# A minibinder against a MoaD/ThiS family protein

The starting design is a 90-residue minibinder that rests its β-strands and neighbouring loops against a MoaD/ThiS family protein from a Nitrososphaeria archaeon. All structures here are predicted, and the binding outcomes are computed from them rather than measured.

Target sequence: MVSRVLIVQLYGHLRRDASSQYLEIRLGEKKPLIAALNLLPESVRRQILDERGGIRPGFLILVNDVDARTVHGYEVEVSDSDRIVIVPMIHGGGN

Starting design: PARFSVRIDGRTVSATLHTDGDRRLTGEVLSRRPGVLIFVLSINDRGDVLPFVAPDPDADDLRLRALDGPYDPDNDDPASAAVPAEVIRQ

The two are predicted to dock like this:
């Protein structure tokens, strides 16, 4: 039996230890992206979500290889077996 | 201005940054779909990366845009890439 989990792949300052860049989360059922992000460890979650629970600017977020910004308001659902990739973007002088 | 020669082998990306001397970088493909290639290049051993988007991954002269925010097809012009890149294929 293959165990299915949501994979969350992190880059940049979202990784504190280079020993692992992947987090595994068992959702059990489909959840909105924001709800799934709230399940991340606090140290990661606080860097991605603001005080209102919205996604902070400055991240590239892919859900199954699709940029979540192309979905209205990040209104995409995720389930076990999906992959979320989160990349902080480095600014040379902008935001 | 800095230029990259980029080689993509499956999900592995190898790049050379051409400045006063060549600097070798490695990275990985994050998304490969028709009309969209997104990859990252590692810039240090701490996990920091530079993300790039290329609207024509099969072109001989891969036009790259450094992603400094989410990609927006209505407002993003592939020709406005911050650094040109040369694609090297097997």
């Amino acid at each position: 039996m293959v165990s299915r989990v949501l994979i969350v792949q992190l880059y940049g300052h979202l990784r504190r230890d280079a020993s692992s860049q992947y987090l595994e989360i068992r959702l059990g059922e489909k959840k909105p992206l924001i709800a799934a992000l709230n399940l991340l460890p606090e140290s990661v979650r606080r860097q991605i979500l603001d005080e209102r629970g919205g996604i902070r600017p400055g991240f590239l977020i892919l859900v199954n290889d699709v940029d979540a910004r192309t979905v209205h308001g990040y209104e995409v659902e995720v389930s076990d077996s999906d992959r979320i990739v989160i990349v902080p973007m480095i600014h040379g002088g902008g935001n | 201005p800095a230029r990259f020669s980029v080689r993509i082998d499956g999900r592995t990306v190898s790049a050379t940054l051409h400045t006063d001397g060549d600097r070798r970088l490695t990275g990985e493909v994050l998304s490969r779909r028709p009309g969209v290639l997104i990859f990252v290049l590692s810039i240090n051993d701490r996990g920091d990366v530079l993300p790039f988007v290329a609207p024509d991954p099969d072109a001989d002269d891969l036009r790259l845009r450094a992603l400094d925010g989410p990609y927006d097809p209505d407002n993003d012009d592939p020709a406005s890439a911050a650094v040109p890149a040369e694609v090297i294929r097997q």

Much of the interface gathers around target Y11. Binder E28, L30, V40 and V49 pack against it, and E28 also hydrogen-bonds to target Q9 and Y11. Along the binder's third strand, L30 reaches target L62 and V85, while S31 hydrogen-bonds to the backbone of target D65.

Binder G47 pairs its backbone with target G12, and binder I43 and L50 lie against target I90. In another binder loop, P70 rests on target R69 and Y71 makes a backbone hydrogen bond to target D67. Each candidate is built on, and compared with, the best design so far, called the reference.

## The strands and flanking loops

V40F, in the binder's fourth strand, is predicted to be strongly deleterious. The valine packs against target Y11, whereas the phenylalanine variant cannot be placed reliably on the target. The larger ring probably crowds a space suited to a compact side chain.

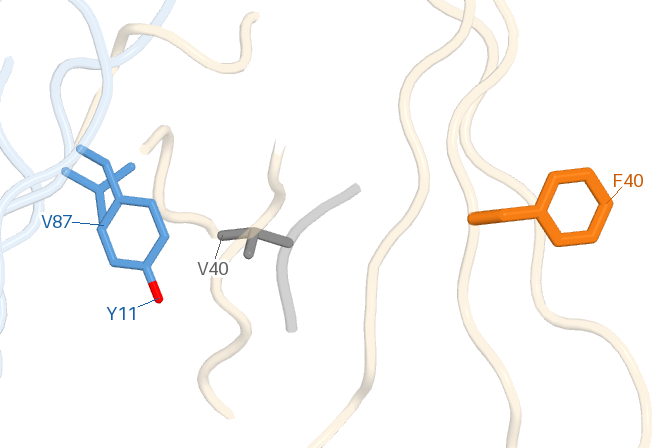
V40F is overlaid on the reference pose near target Y11 and V87, with the old side chain gray, the new one orange and target residues blue. Each close-up shows one of several predicted models, with close polar atoms joined by dashes; some don't hold up in repeat predictions, and the text doesn't count them.

S31Y/D68Y underperforms in silico. Binder S31 fits against target D65, while binder D68 only grazes target M89 and H91. With both tyrosines, the binding geometry is uncertain. Crowding at position 31 is plausible, but the substitutions cannot be judged separately.

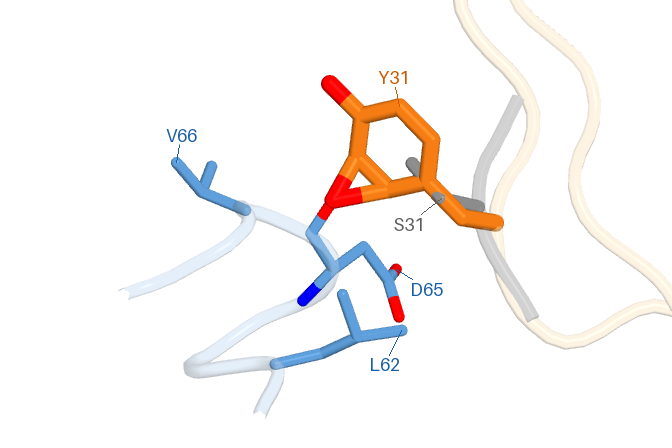
S31Y is shown with target L62, D65 and V66.

With L62F/I88L, the modelled interaction gets much weaker. Neither binder L62, in the sixth strand, nor binder I88, in a loop, touches the target consistently, yet no dependable complex emerges. Contacts do not explain this; the binder's own fold may be disturbed.

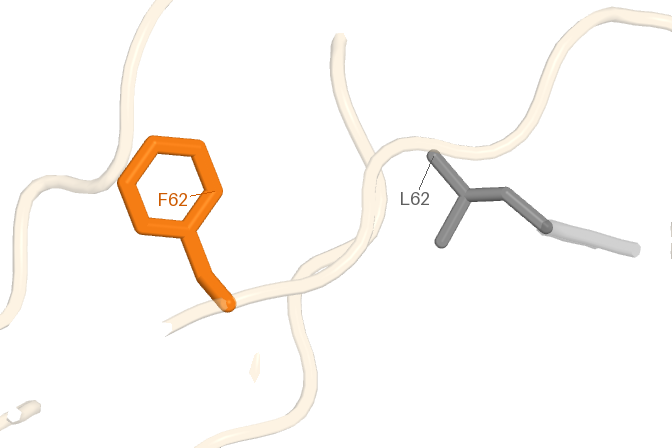
Binder L62F is overlaid on the reference pose, with no target residue close enough to draw.

L67V is predicted to be neutral. This binder loop leucine brushes target L60 and M89, and the shorter valine settles against M89. The position seems to accept either aliphatic side chain, and the reference keeps leucine.

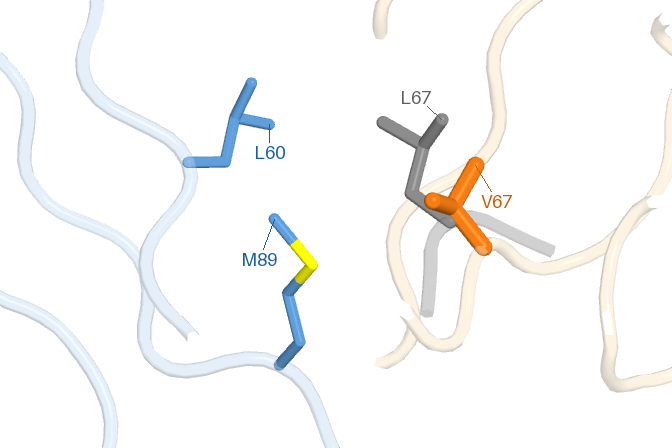
L67V is shown with target L60 and M89.

L67P/P70V underperforms by a wide margin in silico. It replaces the leucine near target L60 and M89 and the proline against target R69, leaving no trustworthy pose. Proline restricts the backbone, so adding one and removing another may reshape the loop.

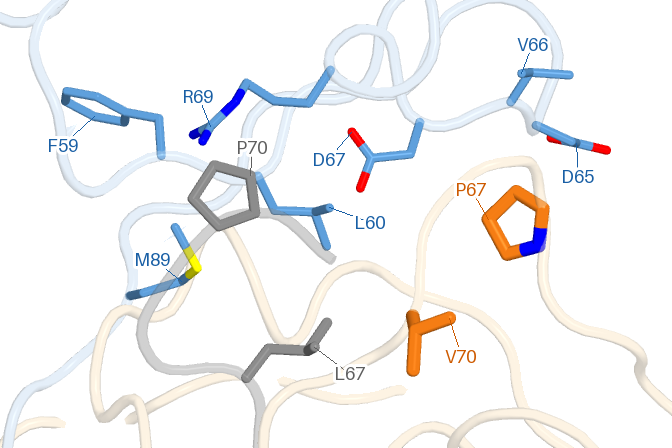
L67P/P70V is overlaid on the reference pose near target residues including L60, R69 and M89.

S42D outperforms the starting design in silico and becomes the reference. Neither serine nor aspartate at this fourth-strand position keeps a contact with the target, so the gain has no direct explanation. The added charge might act through local conformation or longer-range electrostatics.

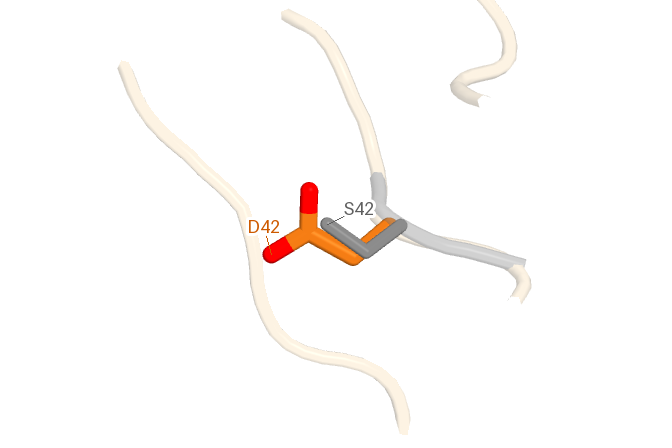
Binder S42D is shown with no target residue close enough to draw.

## Polar contacts at target R16 and Y11

D48N is predicted to be deleterious. In the reference, binder loop residue D48 forms a salt bridge with R16 on a target helix. Asparagine has a similar shape and still hydrogen-bonds to R16, but lacks the charge. Binder R46 also loses its backbone hydrogen bond to that arginine. A neutral amide appears to be an incomplete substitute for the carboxylate.

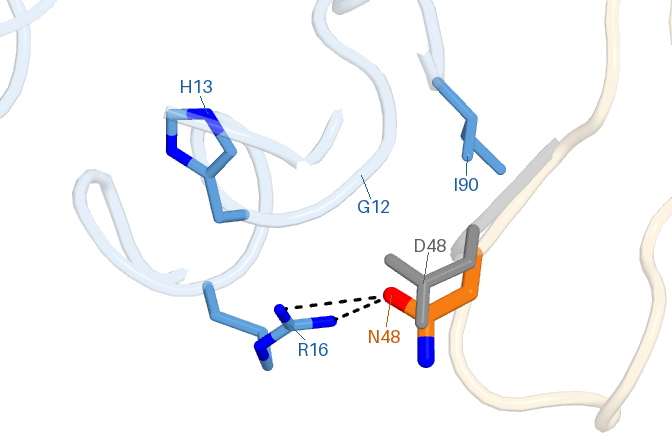
D48N is shown with target G12, H13, R16 and I90.

The modelled interaction gets weaker with E28T. Binder E28 hydrogen-bonds to target Q9 and Y11, while threonine makes no lasting contact, probably because it is too short. The salt bridge from binder D48 to target R16 disappears too, showing how a substitution can affect contacts elsewhere.

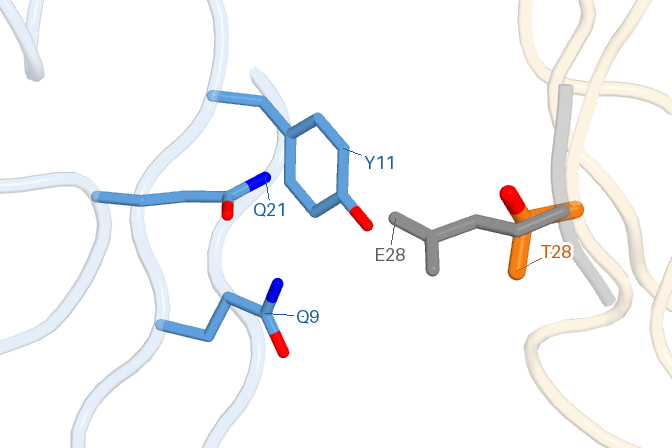
E28T is shown with target Q9, Y11 and Q21.

R11Y/D48R substantially underperforms in silico. Binder R11 only skims target D65, and its replacement finds no regular partner. At binder position 48, arginine lies against target I90 instead of pairing with R16. Binder R46 also loses its bond to target R16, and binder L67 its packing against target L60. Charge reversal beside R16 is a likely contributor, though it is not tested alone.

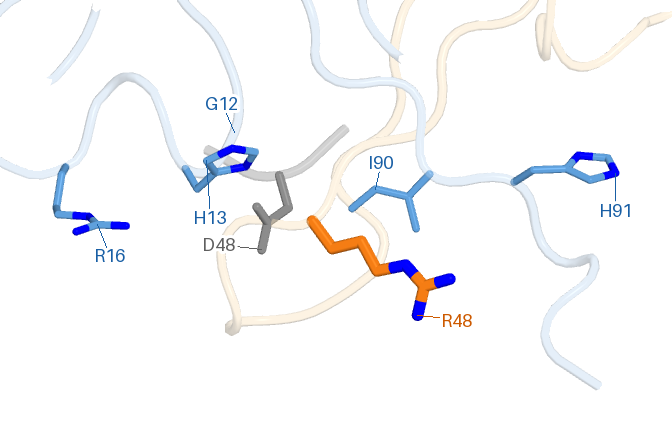
D48R is shown with target residues including R16 and I90.

E28V is predicted to be highly deleterious. Valine cannot make the glutamate's side-chain hydrogen bonds to target Q9 and Y11, and the binder no longer has a well-defined placement. Valine and threonine both generally suit strands, which suggests that this position needs polar reach more than strand preference.

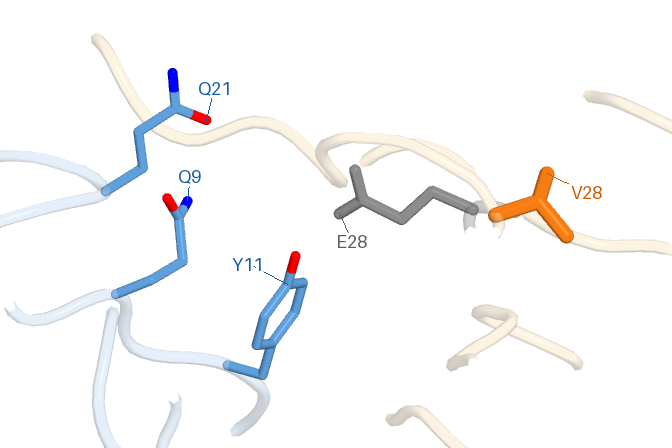
E28V is shown with target Q9, Y11 and Q21.

With D48L, the modelled interaction gets weaker. Leucine gives up the salt bridge to target R16 and gains no stable packing in return. Every replacement tried at binder position 48 removes the negative charge, making that the simplest shared explanation.

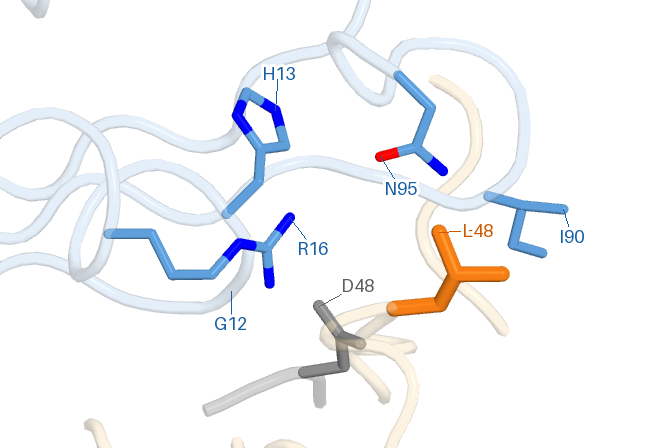
D48L is shown with target residues including H13, R16 and I90.

## The loop beside target M89

D68R/Y71H greatly outperforms the reference in silico and is carried forward with S42D. The local contacts are modest: binder R68 grazes target M89, as the aspartate does. Binder position 71 trades its backbone hydrogen bond to target D67 for light contact with target M89 through G92.

The larger change is a shift in pose. Binder P78 and A79 now form backbone-to-backbone hydrogen bonds with target G58, as binder A81 does with target F59. Packing is lost between binder L30, L67 and P70 and target V85, L60 and R69, respectively. The new backbone pairing plausibly outweighs those losses, although this candidate alone cannot say which substitution brings it about.

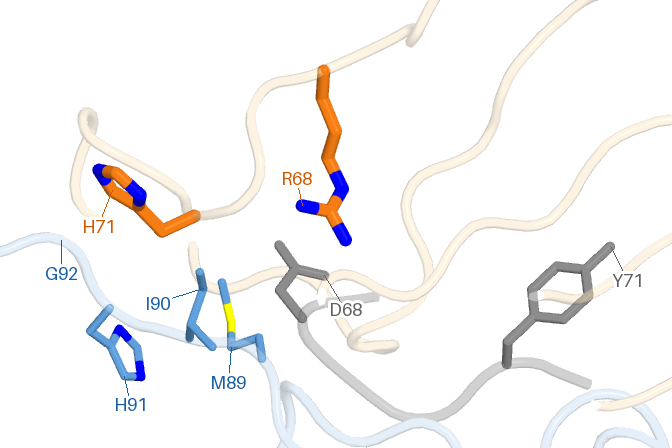
D68R/Y71H is shown near target M89, I90, H91 and G92, with the old binder laid onto the new pose.

H71Y, which restores tyrosine while keeping binder R68, underperforms in silico. The tyrosine packs against target M89, but the backbone bonds from binder P78, A79 and A81 vanish. This isolates a contribution from H71, which seems to favor the arrangement that allows those bonds. Whether R68 is also needed remains open.

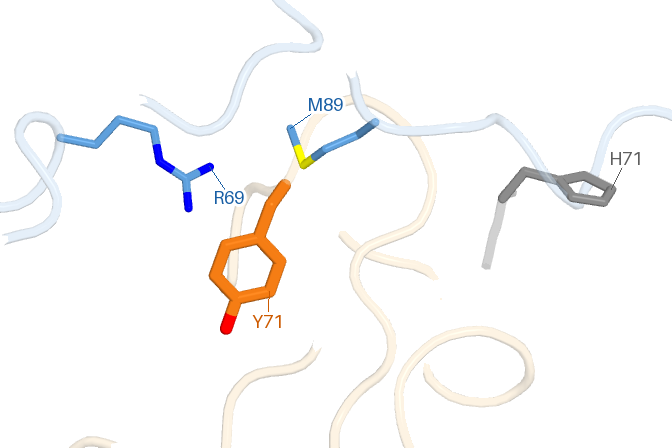
H71Y is shown near target R69 and M89, with the old binder laid onto the new pose.

## The third strand and the loop facing target R16

E28K/R46N makes the modelled interaction far weaker. Binder K28 merely brushes target Y11, where glutamate forms a hydrogen bond. Binder N46 grazes target G12 and lacks the arginine's backbone bond to target R16. Binder D48 leaves its salt bridge to lie against target I90, and the backbone bonds to target G58 are lost. The earlier results at position 28 make lysine a suspect, without clearing R46N.

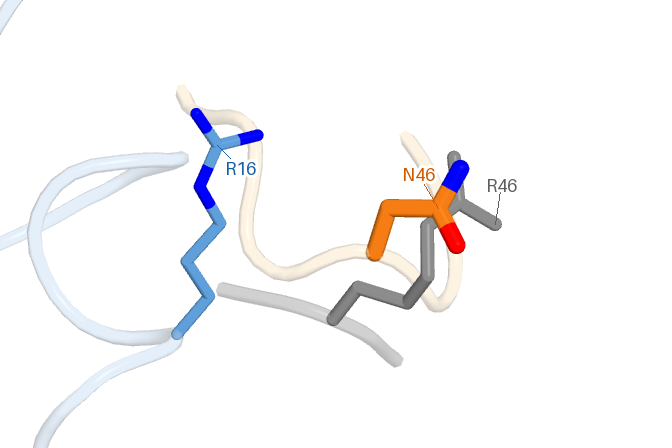
R46N is shown with target R16.

R33K/D72Y is predicted to be strongly deleterious. Binder R33 packs against target V66, whereas lysine lies against target D65; binder position 72 has no persistent contact in either form. The pose shifts, adding packing at target Y11 and L60 but breaking the backbone pairing with target G58 and F59. That loss may explain the result, though either substitution could cause it.

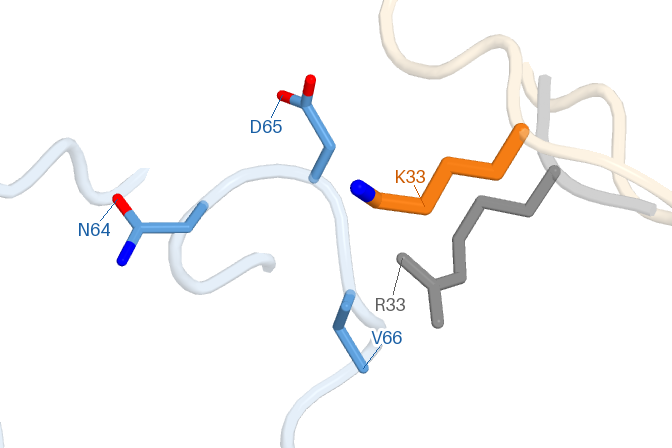
R33K is shown with target N64, D65 and V66.

S31G/R46S markedly underperforms in silico. Glycine lacks the hydroxyl that binder S31 offers to the backbone of target D65, and binder S46 retains only a glancing contact with target R16. The binder moves, gaining packing at target V85 and L60, while its R33 leaves target V66 and its P78 loses the bond to target G58. Binder R11 also moves away from the like-charged target R83. Apparently neither that relief nor the extra packing repays the lost hydrogen bonds.

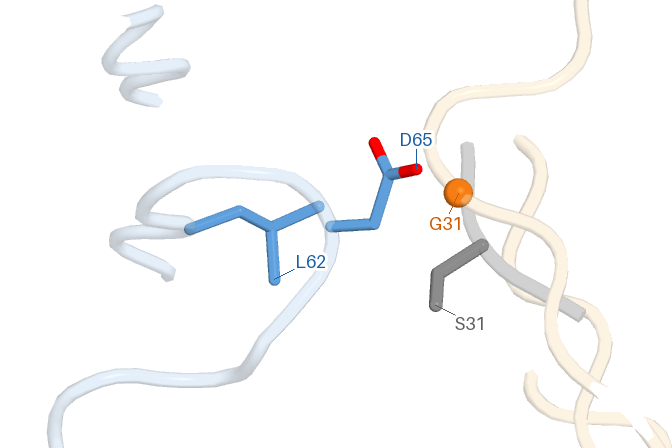
S31G is shown with target L62 and D65.

With R46N/V49I, the modelled interaction gets much weaker. Binder V49 packs against target Y11, and the larger isoleucine also reaches target G12 and V87, while binder N46 scarcely meets target R16. In the shifted pose, binder V40 gains contact with target V87, but binder G47, D48 and R33 lose their interactions with target G12, R16 and V66, respectively. The extra bulk may displace the adjacent loop, or asparagine may alter its shape.

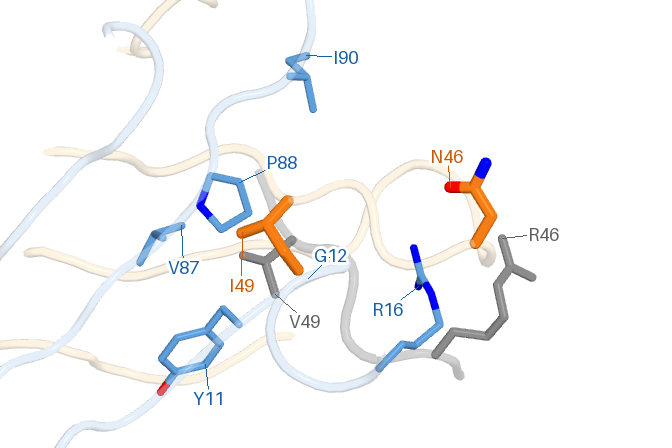
R46N/V49I is shown with target residues including Y11, G12, R16 and V87.

R46E is predicted to be neutral, and the reference keeps arginine. Glutamate preserves the backbone hydrogen bond to target R16 and removes the like-charge pairing, while binder H71 gains packing against target G92. Since reversing the charge changes so little, backbone placement probably matters more here. The asparagine and serine variants lose that bond, but each carries a second substitution.

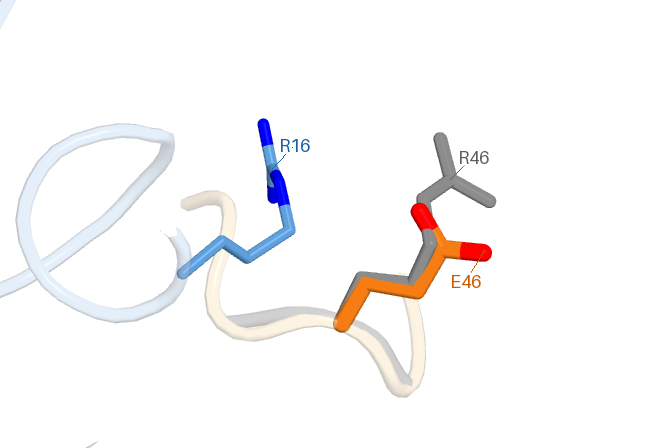
R46E is shown with target R16.

E28V, now made in the reference containing R68 and H71, underperforms heavily in silico. It removes the carboxylate that hydrogen-bonds to target Y11, and the complex again cannot be modelled with confidence. The added loop contacts do not appear to make binder E28 dispensable.

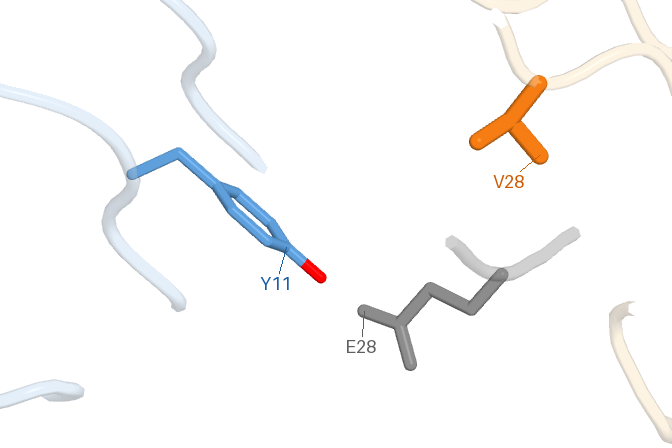
E28V is overlaid on the reference pose beside target Y11.

## The whole interface

The best design is S42D/D68R/Y71H, which far outperforms the starting design in silico and has a confidently predicted interface.

Final design: PARFSVRIDGRTVSATLHTDGDRRLTGEVLSRRPGVLIFVLDINDRGDVLPFVAPDPDADDLRLRALRGPHDPDNDDPASAAVPAEVIRQ

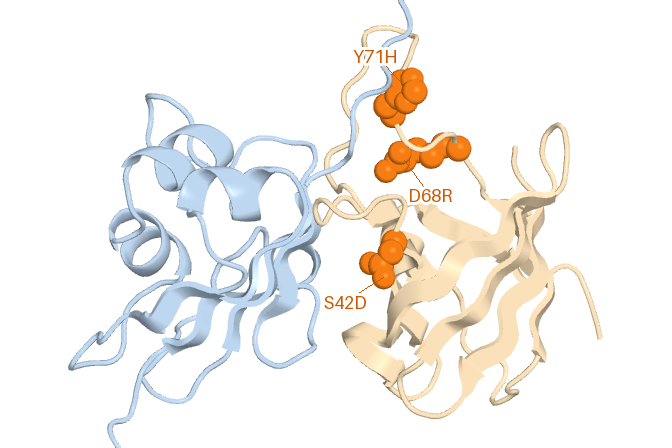
The final complex shows the target in pale blue and the binder in pale orange, with the S42D, D68R and Y71H side chains as orange spheres.

Around target Y11, the predictions favor a long hydrogen-bond acceptor, glutamate, at binder position 28, with aliphatic L30 and V49 for packing and a compact valine at 40. They favor a negative side chain at binder position 48 opposite target R16, in a loop whose R46 and G47 make backbone bonds to target R16 and G12. Position 46 accepts either arginine or glutamate. The preferred pose also keeps the binder's small, polar S31 against target D65, its R33 against target V66, and its hydrophobic I43 and L50 against target I90.

Histidine is favored at binder position 71, apparently because it lets binder P78, A79 and A81 pair with the backbone of target G58 and F59. Aspartate is favored at 42 for reasons the contacts do not reveal. The predictions argue against shortening binder E28, removing the negative charge of D48 or putting a bulky ring at 40, and against gaining local packing at the expense of the backbone hydrogen bonds.